The target is a DUF3144 domain-containing protein from Gammaproteobacteria.

Target sequence: MTAPKTDDDLYWDQVDAFLEQANNACDNADPGVVAAALLNAAARFNAFVVAHASLDKKEFADDVEGTTHFISGRFRDQLKAHMEDYRDHYAELIGTREHPEG

Starting minibinder sequence: QSEKSLKEIIKLLIELHGSKNKKEGRKVLKEILKILDNVEFTSEQYEKLLKFMAYLFKGNSDISQLIKEGNFSKDAVRYAVKMFFRKLFRNQ

Co-folded model of the target and the binder:
Amino acid sequence: MTAPKTDDDLYWDQVDAFLEQANNACDNADPGVVAAALLNAAARFNAFVVAHASLDKKEFADDVEGTTHFISGRFRDQLKAHMEDYRDHYAELIGTREHPEG
Amino acid sequence: QSEKSLKEIIKLLIELHGSKNKKEGRKVLKEILKILDNVEFTSEQYEKLLKFMAYLFKGNSDISQLIKEGNFSKDAVRYAVKMFFRKLFRNQ
């Protein structure tokens, strides 16, 4: 193994790491609570990244609405794609018995 | 009219990419954002800008993901330019 990981490989590795952390947390917490906490954490970290990338306070403040709308839209599209994946592969991913547990 | 502004942003993106430090880059970024805030482009023109940034930052998944998502808007380009700036100078 001599080739370095691409940015794309690192992105998906990080997604998998967050999912592993969430699944582990479900051993000791309600999956609904874990899901809500993840959503809040993602919002806070995205706000930090945008703020850090901004020219200054005024530029950041002026763009809060546009940036929030844009990032919310990205999340909505991602969520919908995953919801459709569960819909299309429900028996495989969940089965016929009960809703999934974390 | 918007085509003239599109060419100007492309020129500024090249200048930003070649900037030696964050202070110089901030001046260029400010000019880019001013044009984006004051000129309305077509979806096709926003797409061209995103693809040009992907070309400049060859192999960068952040901008490639934005293009795959297909939202060719002012907000997408504005976000992308700021992330482009951040990656260029993240260690300064």

Nothing was measured in the lab, so all structures and effects on binding described here are computed predictions.

## Variant 1: positions 29 and 69

The first variant changed the binder's leucine 29 to isoleucine in helix 2 and glutamate 69 to aspartate in helix 4. Predicted affinity fell. Ile29 still touched target Leu55, and Asp69 kept the salt bridge to target Arg74. Elsewhere, binder Phe85 gained contact with Leu55 while binder Leu33 lost target Glu59. These small shifts did not clearly explain the decline, and the starting design remained the parent sequence.

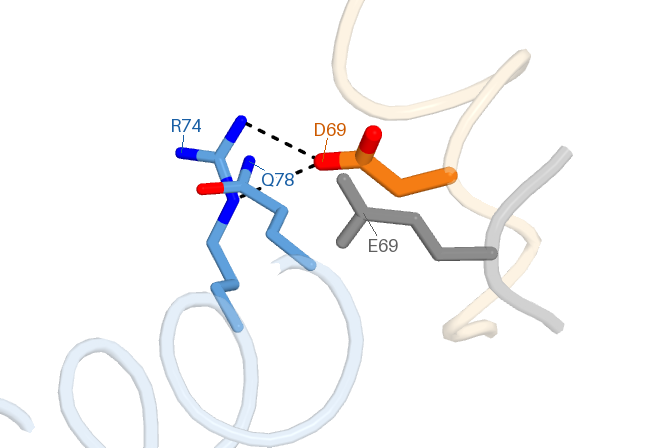
Glutamate 69 to aspartate, with the old side chain in gray, the new one in orange, and target Arg74 and Gln78 in blue. These views use one predicted model apiece and draw its polar contacts as dashes; a bond that most other predictions lack is treated as absent in the text.

## Variant 2: positions 79 and 83

Changing tyrosine 79 to tryptophan and methionine 83 to phenylalanine, both in helix 5, was computed to be highly unfavorable. In the parent sequence, Tyr79 rested against target Phe70 and Ile71, and Met83 against target Val49 and Val50. The variant could not be placed reliably on the target, perhaps because this hydrophobic patch had no room for the larger rings.

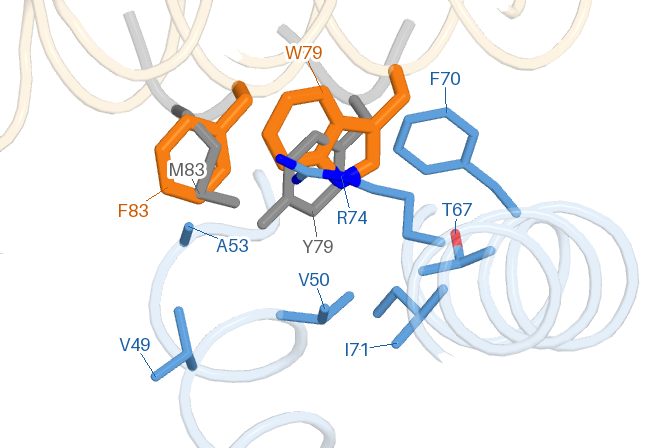
Tyrosine 79 to tryptophan and methionine 83 to phenylalanine, near target Val49, Val50, Phe70 and Ile71.

## Variant 3: positions 30 and 69

With lysine 30 to leucine in helix 2 and glutamate 69 to asparagine in helix 4, the modelled interface deteriorated. Leu30 lay against target Leu55 as the lysine had, but neutral Asn69 lost the salt bridge to target Arg74. Binder Tyr79 gained a hydrogen bond to that arginine, which may have been a poor replacement for the charge pair.

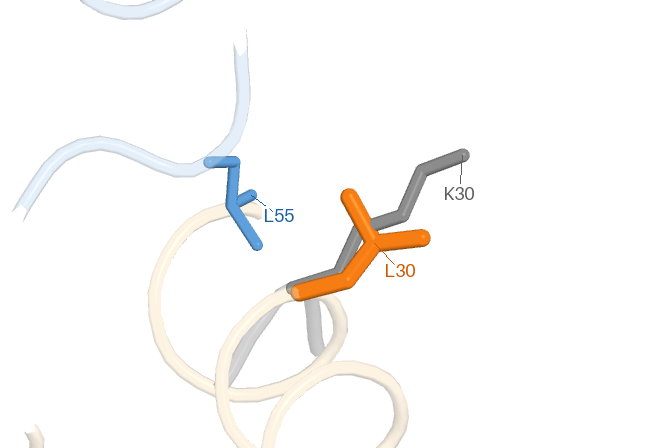
Lysine 30 to leucine, beside target Leu55.

## Variant 4: positions 33 and 78

Leucine 33 to phenylalanine in helix 2 came with arginine 78 to leucine in helix 5. Predicted affinity was far lower, and no dependable binding arrangement emerged. Leu33 had touched target Leu55 and Glu59, while Arg78 had formed salt bridges with target Glu59 and Asp63. Removing a positive charge from this acidic patch was a plausible cause, though the bulkier Phe33 may have contributed.

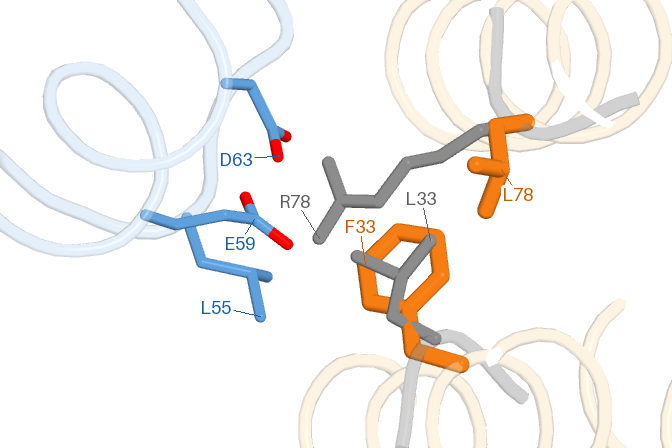
Leucine 33 to phenylalanine and arginine 78 to leucine, with target Leu55, Glu59 and Asp63.

## Variant 5: positions 26 and 30

Two helix 2 substitutions, arginine 26 to leucine and lysine 30 to tryptophan, were together predicted to be harmful. Both new side chains still met target Leu55, but the hydrogen bond from Arg26 to its backbone disappeared. A leucine side chain cannot donate that bond, and extra hydrophobic surface apparently did not compensate.

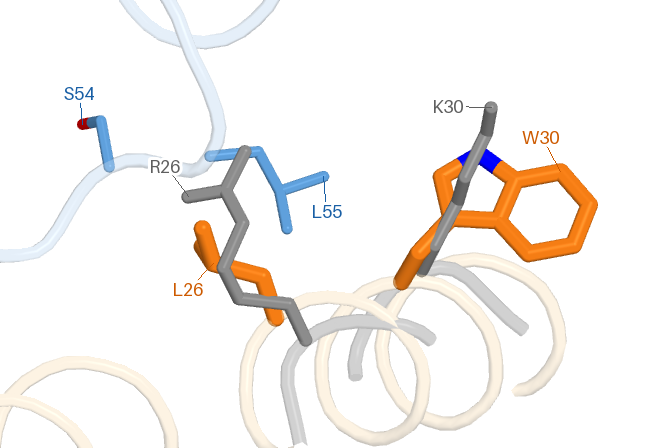
Arginine 26 to leucine and lysine 30 to tryptophan, near target Ser54 and Leu55.

## Variant 6: positions 79 and 83

In helix 5, tyrosine 79 to phenylalanine was paired with methionine 83 to valine. The modelled interface deteriorated sharply. The binder's position became uncertain, so the earlier packing against target Val49, Val50, Phe70 and Ile71 could not be traced. Phenylalanine lacks tyrosine's hydroxyl, and valine is shorter than methionine and less suited to a helix; either difference could have mattered.

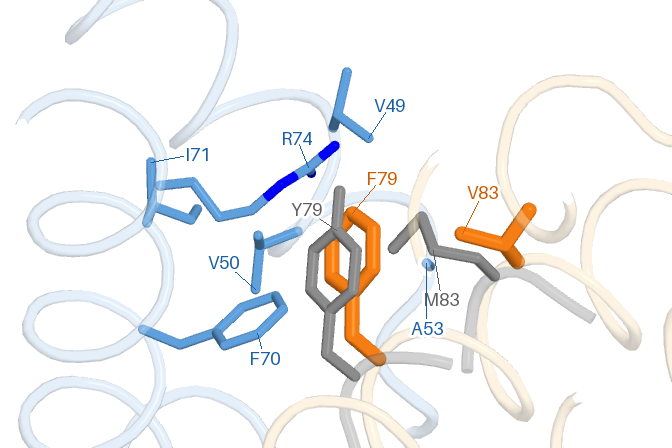
Tyrosine 79 to phenylalanine and methionine 83 to valine, with target Val49, Val50, Phe70 and Ile71.

## Variant 7: positions 26, 30, 75 and 79

This variant combined arginine 26 to histidine and lysine 30 to histidine in helix 2 with aspartate 75 to glutamate and tyrosine 79 to phenylalanine in helix 5. Predicted affinity fell steeply, leaving no trustworthy model of the complex. The first pair had contacted target Leu55 and the second target Phe70, so both patches may have been disturbed, but no single substitution could be blamed.

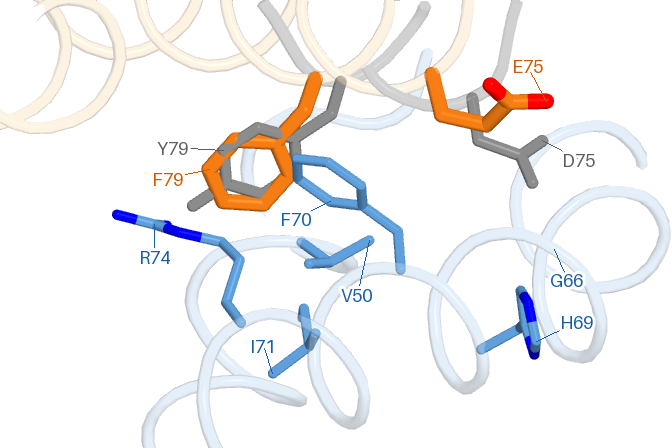
Tyrosine 79 to phenylalanine and aspartate 75 to glutamate, near target Gly66, Phe70 and Ile71.

## Variant 8: positions 75 and 83

Aspartate 75 to leucine and methionine 83 to phenylalanine, both in helix 5, were computed to be unfavorable. Leu75 kept the contact with target Phe70 and also reached target Gly66. However, Phe83 made no stable contact where methionine had met target Val49 and Val50, and binder Leu33 lost target Glex59. A rigid ring may fit that valine surface less well than a flexible chain.

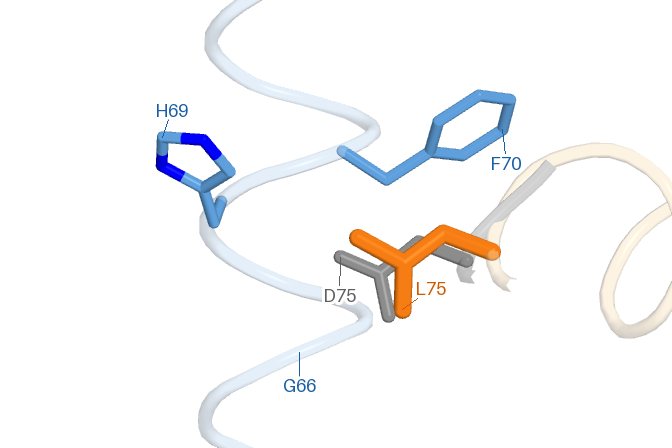
Aspartate 75 to leucine, beside target Gly66, His69 and Phe70.

## Variant 9: positions 30 and 79

After lysine 30 to arginine in helix 2 and tyrosine 79 to glutamine in helix 5, predicted affinity was much lower. The binder had no convincing placement. Arginine preserved the positive charge near target Leu55, whereas glutamine removed the ring that had covered target Phe70 and Ile71, making it the likelier cause.

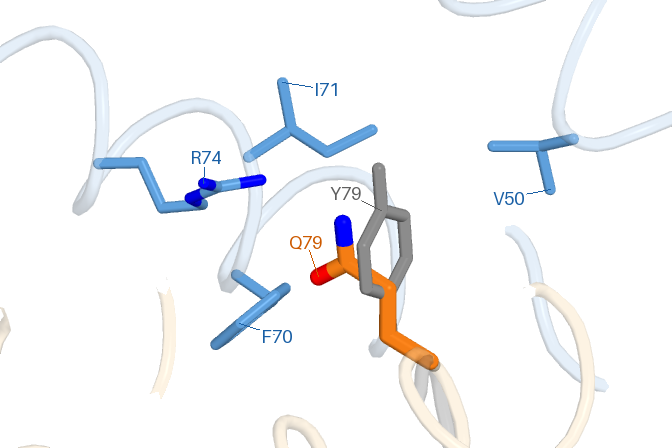
Tyrosine 79 to glutamine, overlaid on the pose of the parent sequence, with target Val50, Phe70, Ile71 and Arg74.

## Variant 10: positions 69 and 85

Glutamate 69 to aspartate in helix 4 returned, now with phenylalanine 85 to isoleucine in helix 5. The pair was predicted to be very harmful, and the binding geometry was unresolved. Glu69 had paired with target Arg74, while Phe85 had only grazed target Ala53. Such marginal contact explained little, although the ring might have supported the binder's own fold.

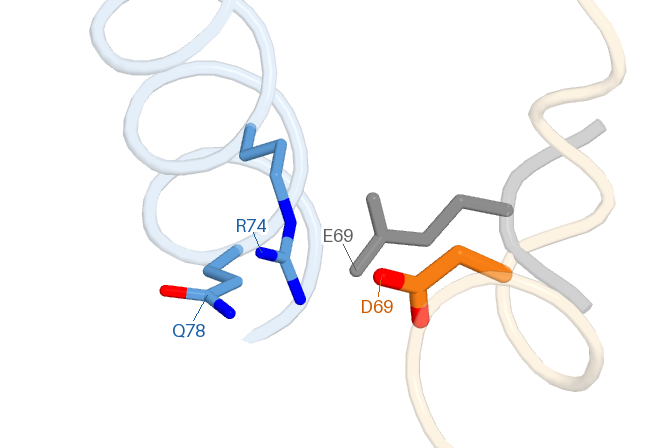
Glutamate 69 to aspartate, near target Arg74 and Gln78.

## Variant 11: positions 61 and 75

With serine 61 to tyrosine in helix 4 and aspartate 75 to tyrosine in helix 5, the modelled interface improved. Ser61 had touched only target Asp7; Tyr61 spread across target Asp7, Asp8 and Tyr11 and made a backbone hydrogen bond to Asp7. Tyr75 retained target Phe70 and added target Gly66, whose lack of a side chain leaves room for a ring. Broader coverage at either site may have helped, and this variant became the parent sequence.

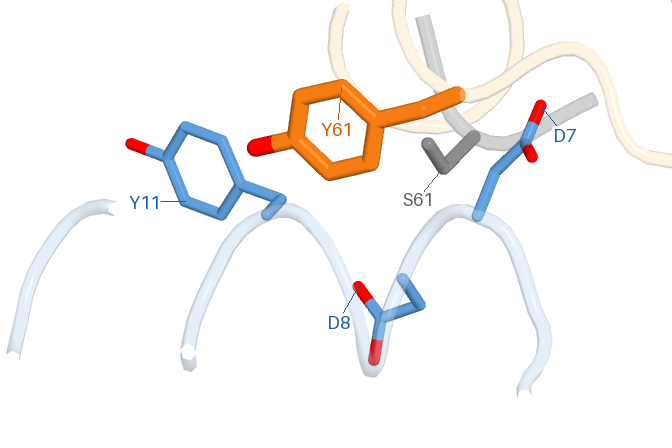
Serine 61 to tyrosine, with target Asp7, Asp8 and Tyr11.

## Variant 12: positions 83 and 86

Methionine 83 to glutamate and arginine 86 to glutamine, both in helix 5, were computed to be strongly unfavorable. Gln86 touched target Ala53 as the arginine had, but Glu83 found no lasting partner. Binder Lys82 also lost its hydrogen bond and packing with target Ser54, although binder Tyr75 gained target Asp63. A carboxylate is costly to bury and probably suited the hydrophobic surface facing position 83 poorly.

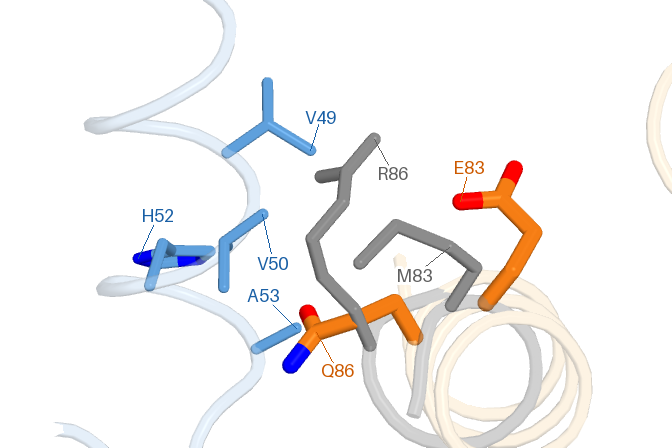
Arginine 86 to glutamine and methionine 83 to glutamate, near target Val49, Val50, His52 and Ala53.

## Variant 13: positions 30, 61, 68 and 86

Four substitutions spanned helices 2, 4 and 5: lysine 30 to asparagine, tyrosine 61 to methionine, lysine 68 to glutamine and arginine 86 to lysine. Predicted affinity fell a long way. Lys30 had contacted target Leu55, Tyr61 the patch around target Tyr11, and Arg86 target Ala53, while Lys68 had scarcely reached target Asp8. The new complex was too uncertain to show which change mattered.

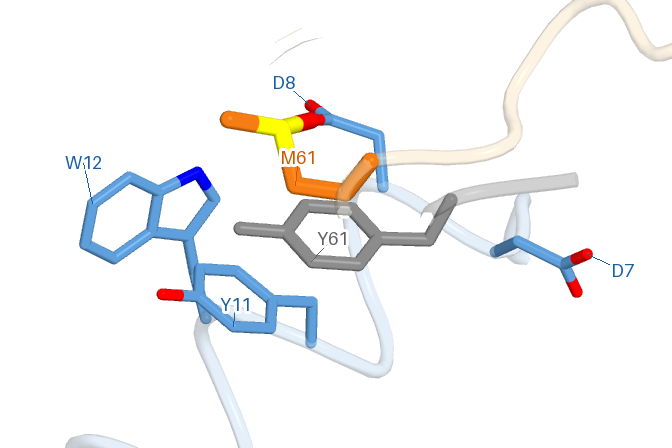
Tyrosine 61 to methionine, beside target Asp7, Asp8, Tyr11 and Trp12.

## Variant 14: positions 26 and 76

Arginine 26 to threonine in helix 2 and alanine 76 to arginine in helix 5 gave lower predicted affinity. The short Thr26 lost the hydrogen bond to the backbone of target Leu55 and most of the packing there. Arg76 still touched target Phe70 but sat near target Arg74, where like charges probably repelled. Binder Leu66 lost contact with Arg74, binder Tyr75 left Phe70, and binder Lys82 lost its hydrogen bond to target Ser54.

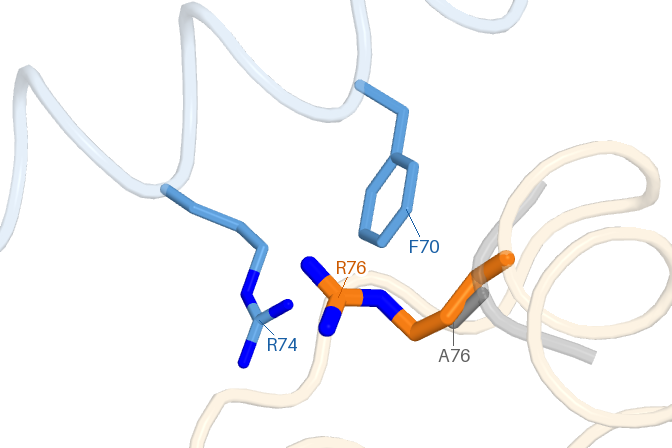
Alanine 76 to arginine, with target Phe70 and Arg74.

## Variant 15: positions 62, 64, 68 and 73

Helix 4 received aspartate 62 to leucine, serine 64 to arginine and lysine 68 to glutamate, alongside serine 73 to threonine in the following loop. Predicted affinity rose, and all four entered the parent sequence. Of the old residues, only Lys68 had even brushed the target, at Asp8. Now Arg64 formed a salt bridge with Asp8, Leu62 lightly touched target Arg74, and binder Gln65 gained hydrogen bonds to target Tyr11 and Arg74. Glu68 and Thr73 made no persistent contact. The new charge pair was a plausible contributor, but was never tested alone.

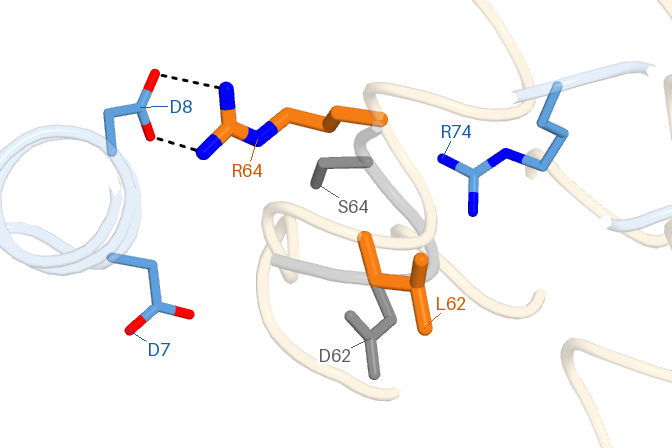
Serine 64 to arginine and aspartate 62 to leucine, near target Asp7, Asp8 and Arg74.

## Variant 16: positions 29 and 86

Leucine 29 to phenylalanine in helix 2 and arginine 86 to histidine in helix 5 left predicted affinity about the same. Phe29 stayed against target Leu55. His86 kept target His52 and Ala53, adding a hydrogen bond to His52 but losing target Val49. Binder Leu33 also lost Leu55, and binder Gln65 its bond to target Tyr11. Gains and losses may have balanced, and neither substitution was kept.

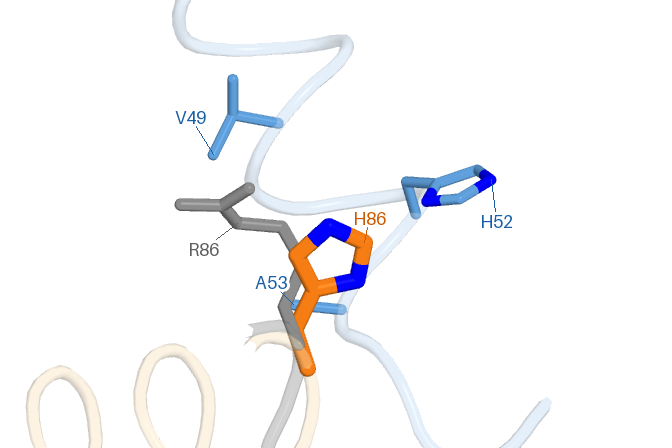
Arginine 86 to histidine, beside target Val49, His52 and Ala53.

## Variant 17: positions 61 and 71

Tyrosine 61 to leucine in helix 4 and asparagine 71 to tyrosine in the adjoining loop were computed to be favorable, and both were carried forward. Asn71 had touched only target Phe70. Tyr71 lay against target Phe70 and Arg74, and hydrogen-bonded to target Asp77 and the backbone of target Gly73 and Arg74. Binder Tyr79 also gained target Val50.

Leu61 kept only target Tyr11, giving up target Asp7, Asp8 and a hydrogen bond to target Trp12, while binder Gln65 lost its bond to Tyr11. The loop's combination of aromatic packing and polar bonding probably outweighed these losses.

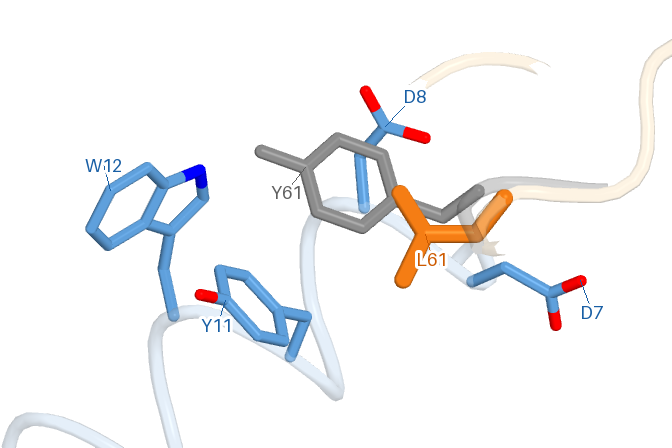
Tyrosine 61 to leucine, with target Asp7, Asp8, Tyr11 and Trp12.

## Variant 18: positions 18 and 30

Glycine 18 to lysine in helix 1 and lysine 30 to arginine in helix 2 were predicted to be harmless but of no clear benefit. Position 18 still had no regular contact with the target. Arg30 kept target Leu55 and added a salt bridge to target Asp56, perhaps too exposed to water to add much. The parent sequence stayed unchanged.

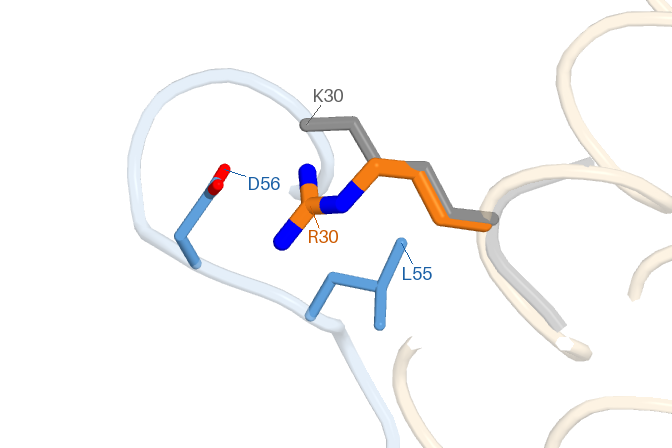
Lysine 30 to arginine, near target Leu55 and Asp56.

## What the predictions favor

The best design was variant 17, with far higher predicted affinity than the start. It carried Leu61, Leu62, Arg64, Glu68, Tyr71, Thr73 and Tyr75.

Final sequence: QSEKSLKEIIKLLIELHGSKNKKEGRKVLKEILKILDNVEFTSEQYEKLLKFMAYLFKGNLLIRQLIEEGYFTKYAVRYAVKMFFRKLFRNQ

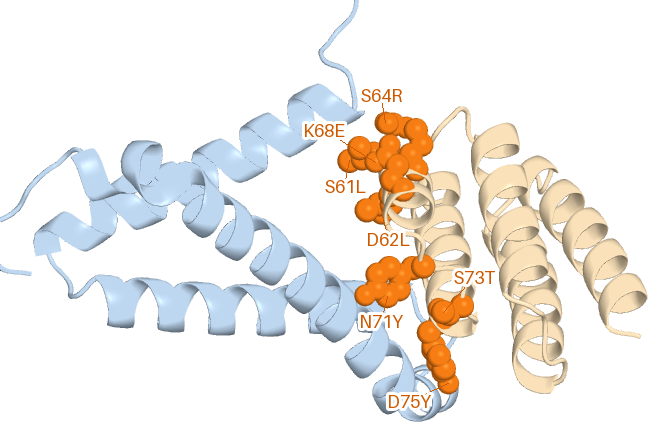
The final complex, with the target in pale blue, the binder in pale orange and side chains that differ from the start as orange spheres.

The predictions favored preserving the core of binder helix 5: Tyr79 against target Phe70 and Val50, flexible, hydrophobic Met83 against target Val49 and Ala53, and positive Arg78 and Lys82 facing target Glu59 and Asp63. Arginine or histidine at binder position 86 appeared to suit target His52. In helix 2, the preferred design surrounded target Leu55 with nonpolar contacts and used Arg26 to bond to its backbone.

Gains came in combinations around that core. They included tyrosines at binder positions 71 and 75 near target Phe70, a positive residue at 64 opposite target Asp8, and leucine or tyrosine at 61 against target Tyr11, while Glu69 stayed paired with target Arg74.

Because substitutions always came in groups, the cautions are inferences. The predictions argued against replacing binder Tyr79 or Met83, even conservatively, removing Arg26 or Arg78, shortening or neutralizing Glu69, or placing a positive charge at position 76 beside target Arg74.